The starting design is a nanobody that sits against a patch of helix and loop on its target, an HNH endonuclease signature motif containing protein from Eubacteriales.

Target sequence: MPQRVERPCRAHLCPNTTSNKNGYCDEHQALAVERRGSAYHRGYDKQWAKFRIRYLREHPLCVDCLDKPLPGEPVQPATEIHHIQKLRDRPDLKYHPDNLMALCHKHHSIRTARGE

Starting nanobody: EVQLVESGGGLVQPGGSLRLSCAASGVTIRPLAMGWFRQAPGKGREFVATHLDYDGTIRTNYADSVKGRFTISRDNAGNSVYLQMNSLRAEDTAVYYCLFIFKPSPSGHLLENYWGQGTQVTVSS

Computed backbone of the complex, before any changes:
């Protein structure tokens, strides 16, 4: 059976060579695991980003401007998604429509400042 | 079921005018607010104008790009909204969508959004 050709380890400044398929020497296999973990988290961030774009397209106006306007306040576009019950407390409601409000920056800041 | 139908779109020369209408059917309560949005090819949906009646006070708002040229209005029955578009420019070319917003429970906090199907406006030089 032919042996794999050794190549330089992909780890920064590593002097070792490797025939491992992922390009990391045996001493740096933990770095390969960390890199896979980062890609996994990027996938989750992408899901929320895609949902956010779709949600704000369908709910483009600040709910508080519409229903609780400040004196003289015009209706502003929404730029934030506010979770009525916080993600820390109810991560299961992250995407539930009844737990979401589209808000402008100003009203989102007002609610955040009062602990919402 | 609430259904919205836009009309009044078409082809117009720069500097021309169009009036868009949006009629709602299946409406059982008066809308809280109405608005117009637009989407040009390859771009996201863009705010154009809103009309809000809050405690008897009318509030309107316009995108900076259309202020002074576009006017939002509604009929007294509240089932139709209009957009008068004057001094049209090539950059106003888009599909225009009306939006109706209802508050079905006076004591609640949830709002219901309904979108029209869109009407094409083309401003050709």
């Amino acid at each position: 059976m032919p042996q794999r050709v050794e190549r330089p380890c992909r780890a920064h400044l590593c002097p070792n060579t490797t025939s491992n398929k992922n390009g990391y020497c045996d001493e740096h296999q933990a770095l390969a695991v960390e890199r896979r973990g980062s890609a996994y988290h990027r996938g989750y961030d992408k899901q929320w980003a895609k949902f956010r774009i779709r949600y704000l397209r369908e709910h483009p106006l600040c709910v508080d401007c519409l229903d609780k306007p400040l004196p003289g306040e015009p209706v502003q576009p929404a730029t934030e998604i506010h979770h009525i019950q916080k993600l820390r407390d109810r991560p299961d409601l992250k995407y539930h429509p009844d737990n979401l409000m589209a808000l402008c920056h100003k009203h989102h800041s007002i609610r955040t400042a009062r602990g919402e | 079921e609430v259904q919205l139908v836009e009309s009044g779109g078409g082809l117009v020369q720069p500097g021309g005018s169009l009036r868009l209408s949006c009629a709602a059917s299946g409406v059982t309560i008066r809308p809280l607010a109405m608005g117009w949005f637009r989407q040009a090819p390859g771009k996201g949906r863009e705010f154009v104008a809103t009309h809000l009646d809050y405690d008897g006070t009318i509030r309107t708002n316009y995108a900076d790009s259309v202020k002074g040229r576009f006017t939002i209005s509604r009929d007294n029955a509240g089932n139709s909204v209009y957009l008068q578009m004057n001094s049209l420019r090539a950059e106003d070319t888009a599909v225009y969508y009306c939006l109706f917003i209802f508050k079905p429970s006076p004591s609640g906090h949830l709002l219901e959004n309904y979108w029209g199907q869109g009407t094409q406006v083309t401003v050709s030089s």

Every structure and outcome here is a computational estimate, and none has been measured. Numbering runs sequentially along each chain, not by an antibody scheme.

The binder's L32, L52, I101 and L111 gather around the target's L66. Its framework residues F37, F47 and W115 cover the target's P60 and L61, and its K103 forms a salt bridge with target D67. From CDR2, Y54 and R59 reach the target stretch from D67 to E73. Each candidate makes one or more swaps in the binder and is compared with the template, the best design so far.

Would Y54P be likely to compromise the binder's hold on the target?

Result: Yes, the predicted hold weakens. The tyrosine lies against target D67 and P69 and hydrogen bonds to the D67 backbone. Proline, with neither the reach nor a donor group, makes no lasting contact.

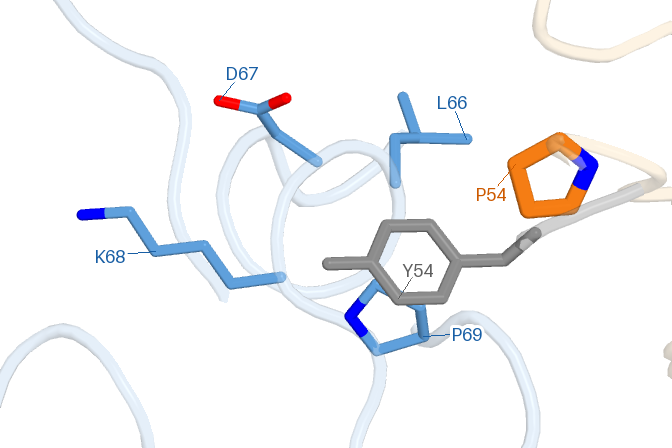
Y54P beside target L66, D67, K68 and P69, with the old side chain in gray, the new one in orange and target residues in blue. Throughout, dashed lines are the polar contacts of just the one model drawn; the text counts only contacts that most of the models share.

Is L32N tolerated without loss of affinity?

Result: No, predicted affinity drops. This CDR1 leucine rests on target L66, whereas asparagine finds no steady partner, and binder L111 loses L66 too. A polar amide is probably a poor match for that greasy side chain.

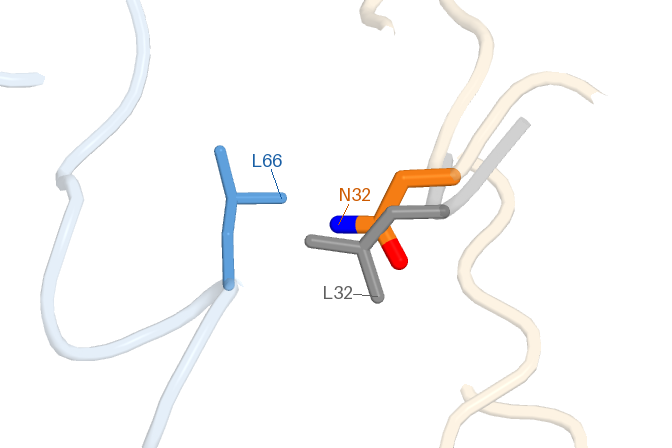
L32N beside target L66.

Which binds more tightly, the R59H candidate or the template?

Result: The template, by prediction. Histidine still touches target P69 but loses arginine's hydrogen bonds to the backbone of L70 and E73, probably because it is too short to reach them.

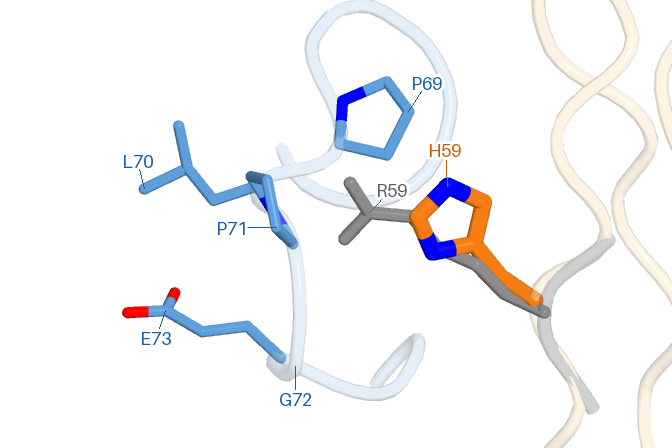
R59H at the target loop from P69 to E73.

Would T50W together with R59M be expected to raise or lower binding?

Result: Lower it, most likely by a lot. Methionine keeps target P69 but cannot donate arginine's hydrogen bonds. Tryptophan keeps threonine's contact with target V75 but loses L61, while binder L52 comes away from L66 and V75. The damage cannot be assigned to either swap alone.

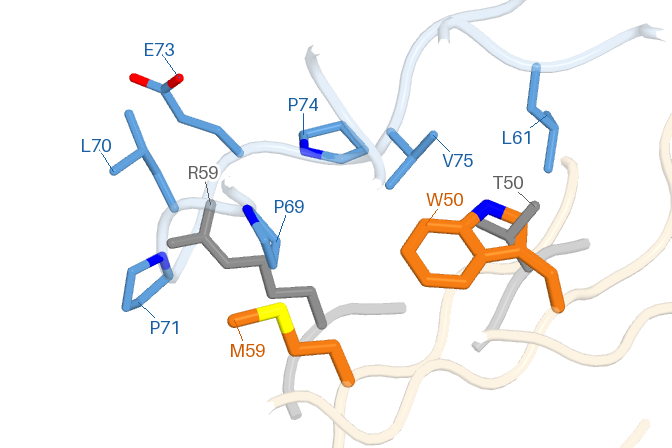
T50W and R59M near target L61, P69, E73 and V75.

Does pairing Y54K with L111G strengthen the binder's grip?

Result: No, modelled binding gets weaker. Lysine keeps the backbone hydrogen bond to target D67 and adds a salt bridge, but gives up tyrosine's packing. Glycine removes leucine's contacts with target V63 and L66, and the whole binder shifts. The new charge pair apparently cannot offset these changes.

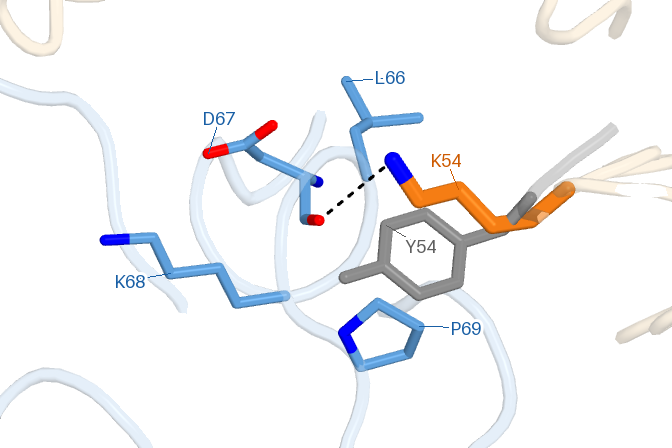
Y54K beside target L66 through P69.

Might L32S plus R59K leave the target more firmly bound?

Result: No, far less firmly in the prediction. Serine loses target L66, as asparagine did. Lysine preserves the positive charge and the contact with target P69, yet the backbone hydrogen bonds disappear, suggesting that charge alone cannot stand in for arginine.

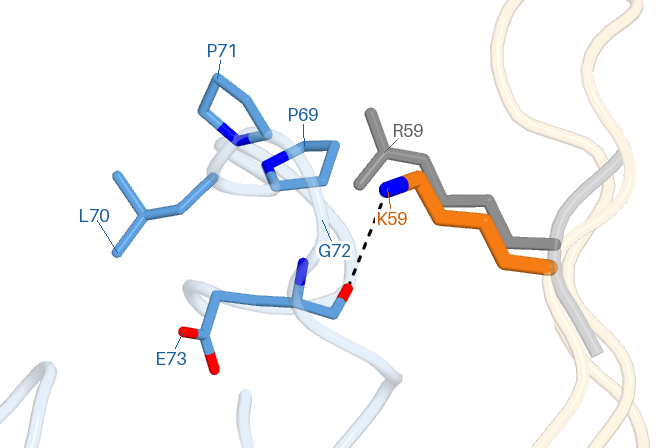
R59K at the target loop from P69 to E73.

Is R59A likely to loosen the hold on the target?

Result: Yes, the computed hold is much weaker. Alanine only grazes target E73, giving up both the hydrogen bonds and the packing against P69. Losing both may explain why it fares worse than histidine.

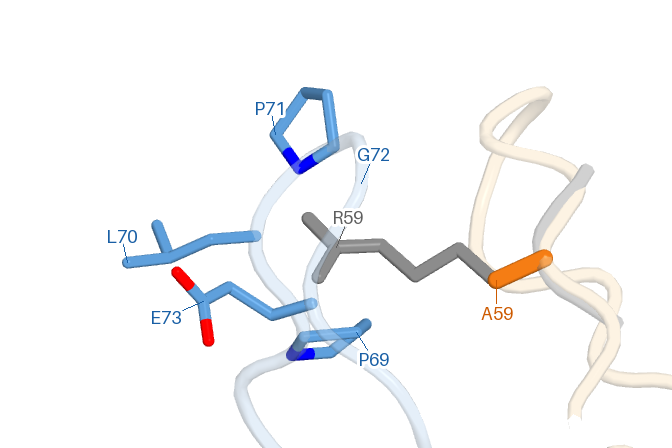
R59A near target P69, L70 and E73.

Can the binder take L110F without losing affinity?

Result: Yes, predicted affinity is about unchanged, and the template stays. This CDR3 leucine leans on target D98, which phenylalanine merely brushes. A hydrocarbon side chain against a charged aspartate probably contributes little to begin with.

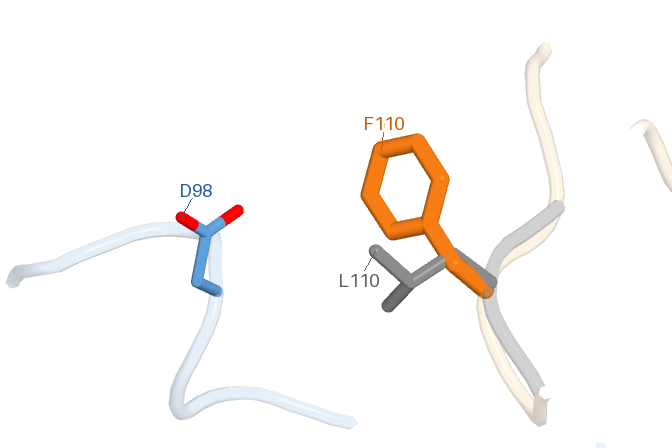
L110F beside target D98.

Compare the R59L candidate with the template: which is the tighter binder?

Result: The template is predicted to be. Leucine keeps the contact with target P69 but offers the loop's backbone no hydrogen bonds. Binder T50 and L52 also lose touch with target V75.

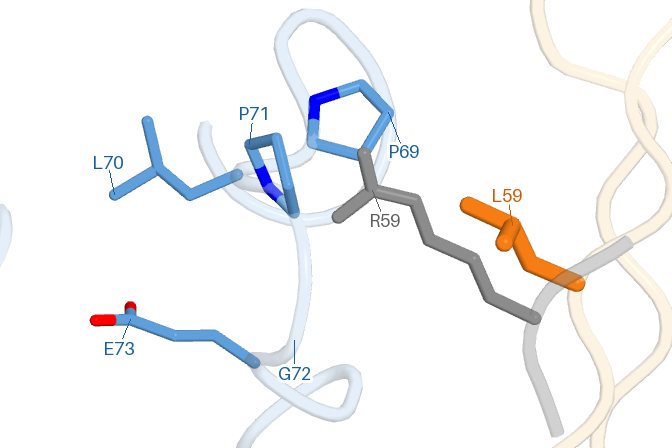
R59L at the target loop from P69 to E73.

Relative to the template, should L52V raise or lower binding?

Result: It is expected to raise it, and this candidate becomes the template. The shorter valine touches target L66 and V75 just as leucine does. Binder N113 gains a contact with target H59, while binder F47, T50 and R59 each lose some packing. A smaller residue may let CDR2 settle more comfortably, but the contacts do not clearly explain the gain.

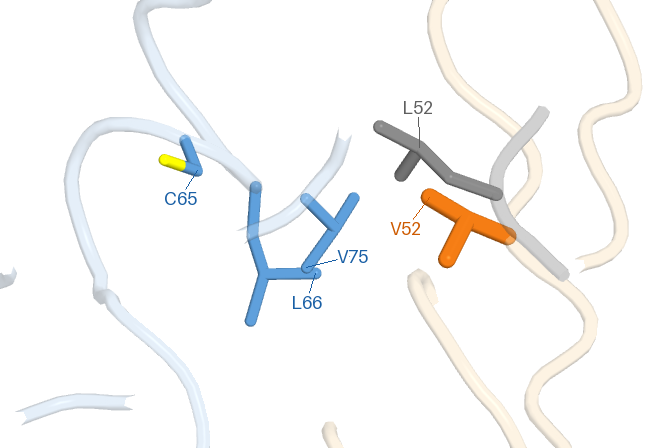
L52V near target C65, L66 and V75.

Does H109R with L110A strengthen the binder's hold?

Result: No, predicted binding falls sharply. Histidine rests on target I84, whereas arginine ends up near the target's own R111, where like charges would repel. Alanine loses target D98, and packing against target L66 and D67 thins elsewhere. Repulsion is a plausible cause, though this pair does not isolate it.

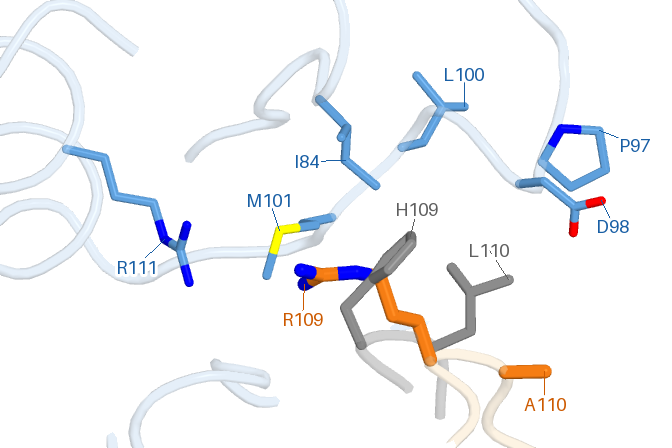
H109R and L110A near target I84, D98 and R111.

Is L111F tolerated with no cost in affinity?

Result: Yes, predicted affinity even improves, so F111 joins V52 in the template. Leucine touches target V63 and L66, while phenylalanine touches V63 and D67, and binder A33 now meets L66. The broader ring probably covers this helical surface more fully.

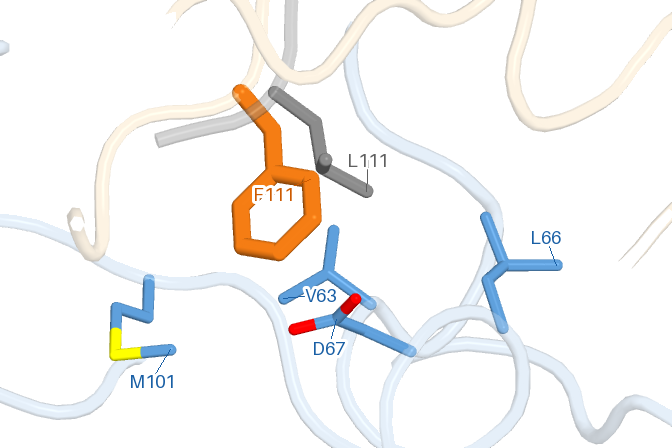
L111F near target V63, L66, D67 and M101.

Would V52A with N113H compromise the hold?

Result: Unlikely; the modelled hold tightens, and both swaps are carried forward. Alanine only skims target V75 and the L66 that valine rests on. Histidine lies against target H59, as asparagine does, and a salt bridge appears between the binder's framework R45 and target E58. That bridge may help, but neither swap can take the credit alone.

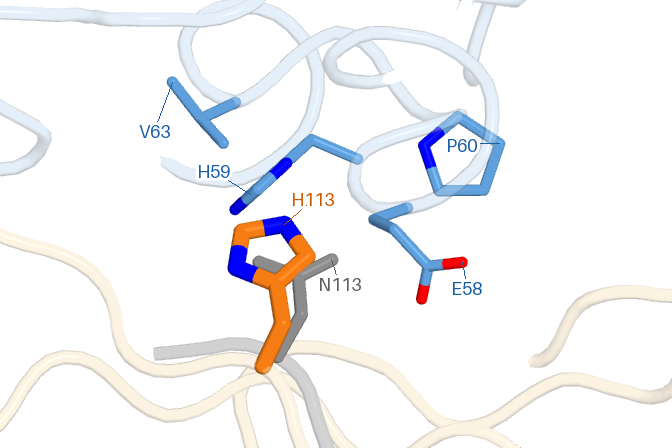
N113H near target E58, H59, P60 and V63.

Is L110A on its own tolerated without loss of affinity?

Result: Yes, computed affinity stays about level, and the template keeps its leucine. The contact with target D98 vanishes at no apparent cost. This points to H109R as the trouble in the earlier pair, although the template has changed since.

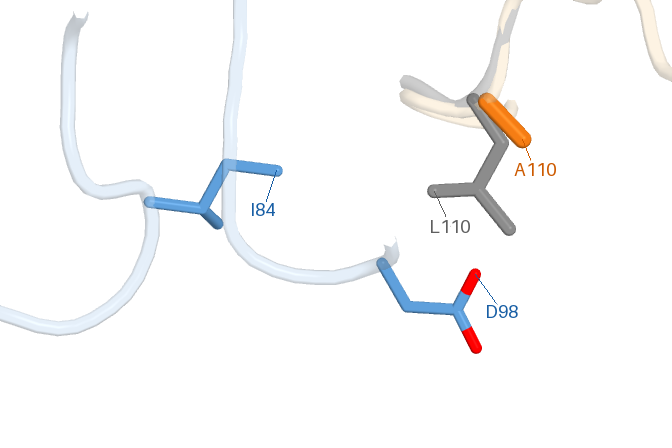
L110A near target I84 and D98.

Which holds the target more tightly, the template or a candidate with I101V and F111V?

Result: The prediction favors the template. Both CDR3 side chains shrink: position 101 keeps target L66 but loses L61, and position 111 keeps V63 but loses D67. Binder F37 also parts from L61. Together, the valines probably leave this patch underfilled.

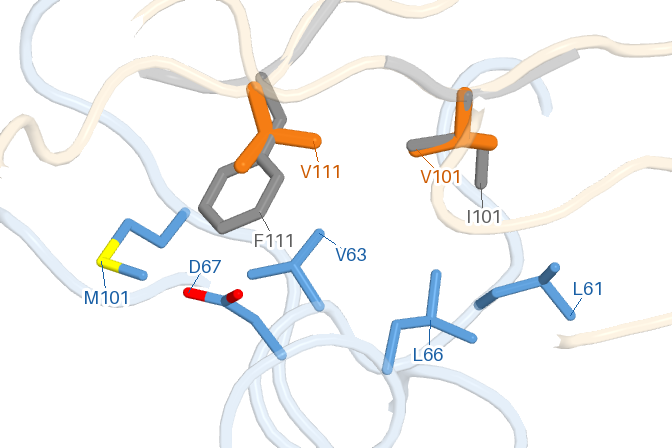
I101V and F111V near target L61, V63, L66 and D67.

Would T50Y with L110V be expected to move binding up or down?

Result: Neither; predicted binding is about the same, and the template stands. Tyrosine trades threonine's contact with target L61 for packing and a backbone hydrogen bond at V75, while valine hardly reaches target D98. Position 50 can apparently house a large ring, at least in this template.

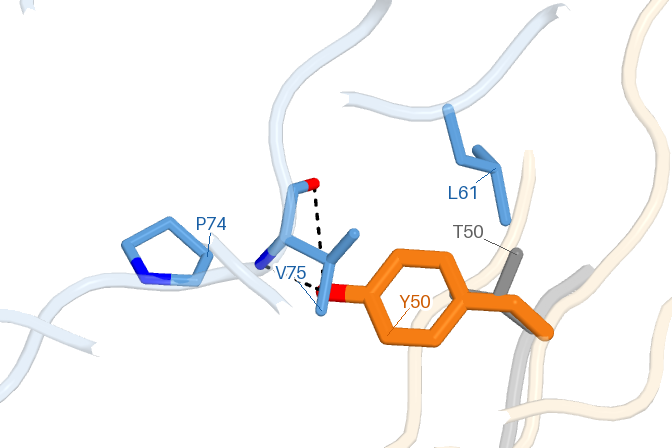
T50Y near target L61, P74 and V75.

Does R59G leave the target bound more firmly than the template does?

Result: No, less firmly, as modelled. In this template the arginine hydrogen bonds to the backbone of target C65 and E73 and lies against P69. Glycine has no side chain to do either job.

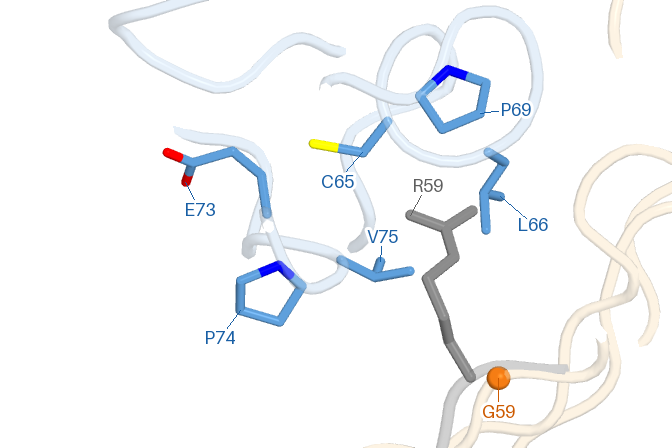
R59G near target C65, P69 and E73.

The best design overall carries L52A, L111F and N113H, and is predicted to bind far better than the starting nanobody.

Final sequence: EVQLVESGGGLVQPGGSLRLSCAASGVTIRPLAMGWFRQAPGKGREFVATHADYDGTIRTNYADSVKGRFTISRDNAGNSVYLQMNSLRAEDTAVYYCLFIFKPSPSGHLFEHYWGQGTQVTVSS

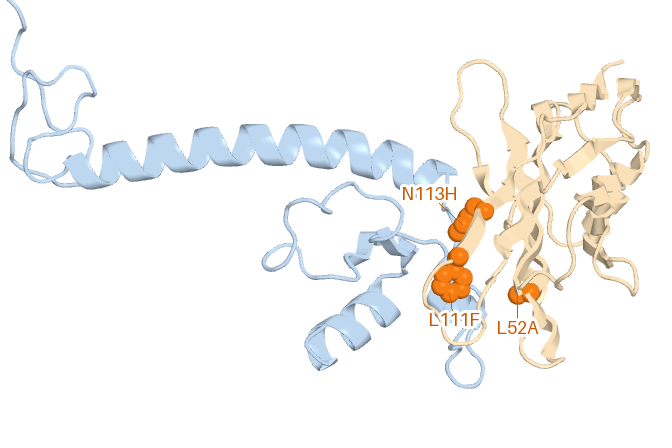
The whole final complex, with the target in pale blue, the binder in pale orange and the side chains that differ from the start as orange spheres.

The predictions favor a binder that covers the target's P60, L61, V63 and L66 with hydrophobic side chains. Here that means binder L32, A33, F37, L99 and I101, with phenylalanine preferred to leucine at 111. Bulk does not help everywhere: at binder position 52 valine beats leucine, and alanine does better again when paired with H113.

Around that core, they favor specific polar partners. Binder position 59 calls for arginine, probably because its long reach and guanidinium group suit the target's exposed backbone; every candidate replacing it falls behind. Tyrosine at 54 supplies packing against target D67 and P69. The binder's K103 and R45 pair with target D67 and E58, and its W115 hydrogen bonds to E58, though none of these is tested by a swap.

Binder position 110 looks forgiving, and 50 may be too. The predictions argue against small polar residues at 32, proline at 54, trimming 101 and 111 together, and probably a positive charge at 109, close to the target's R111.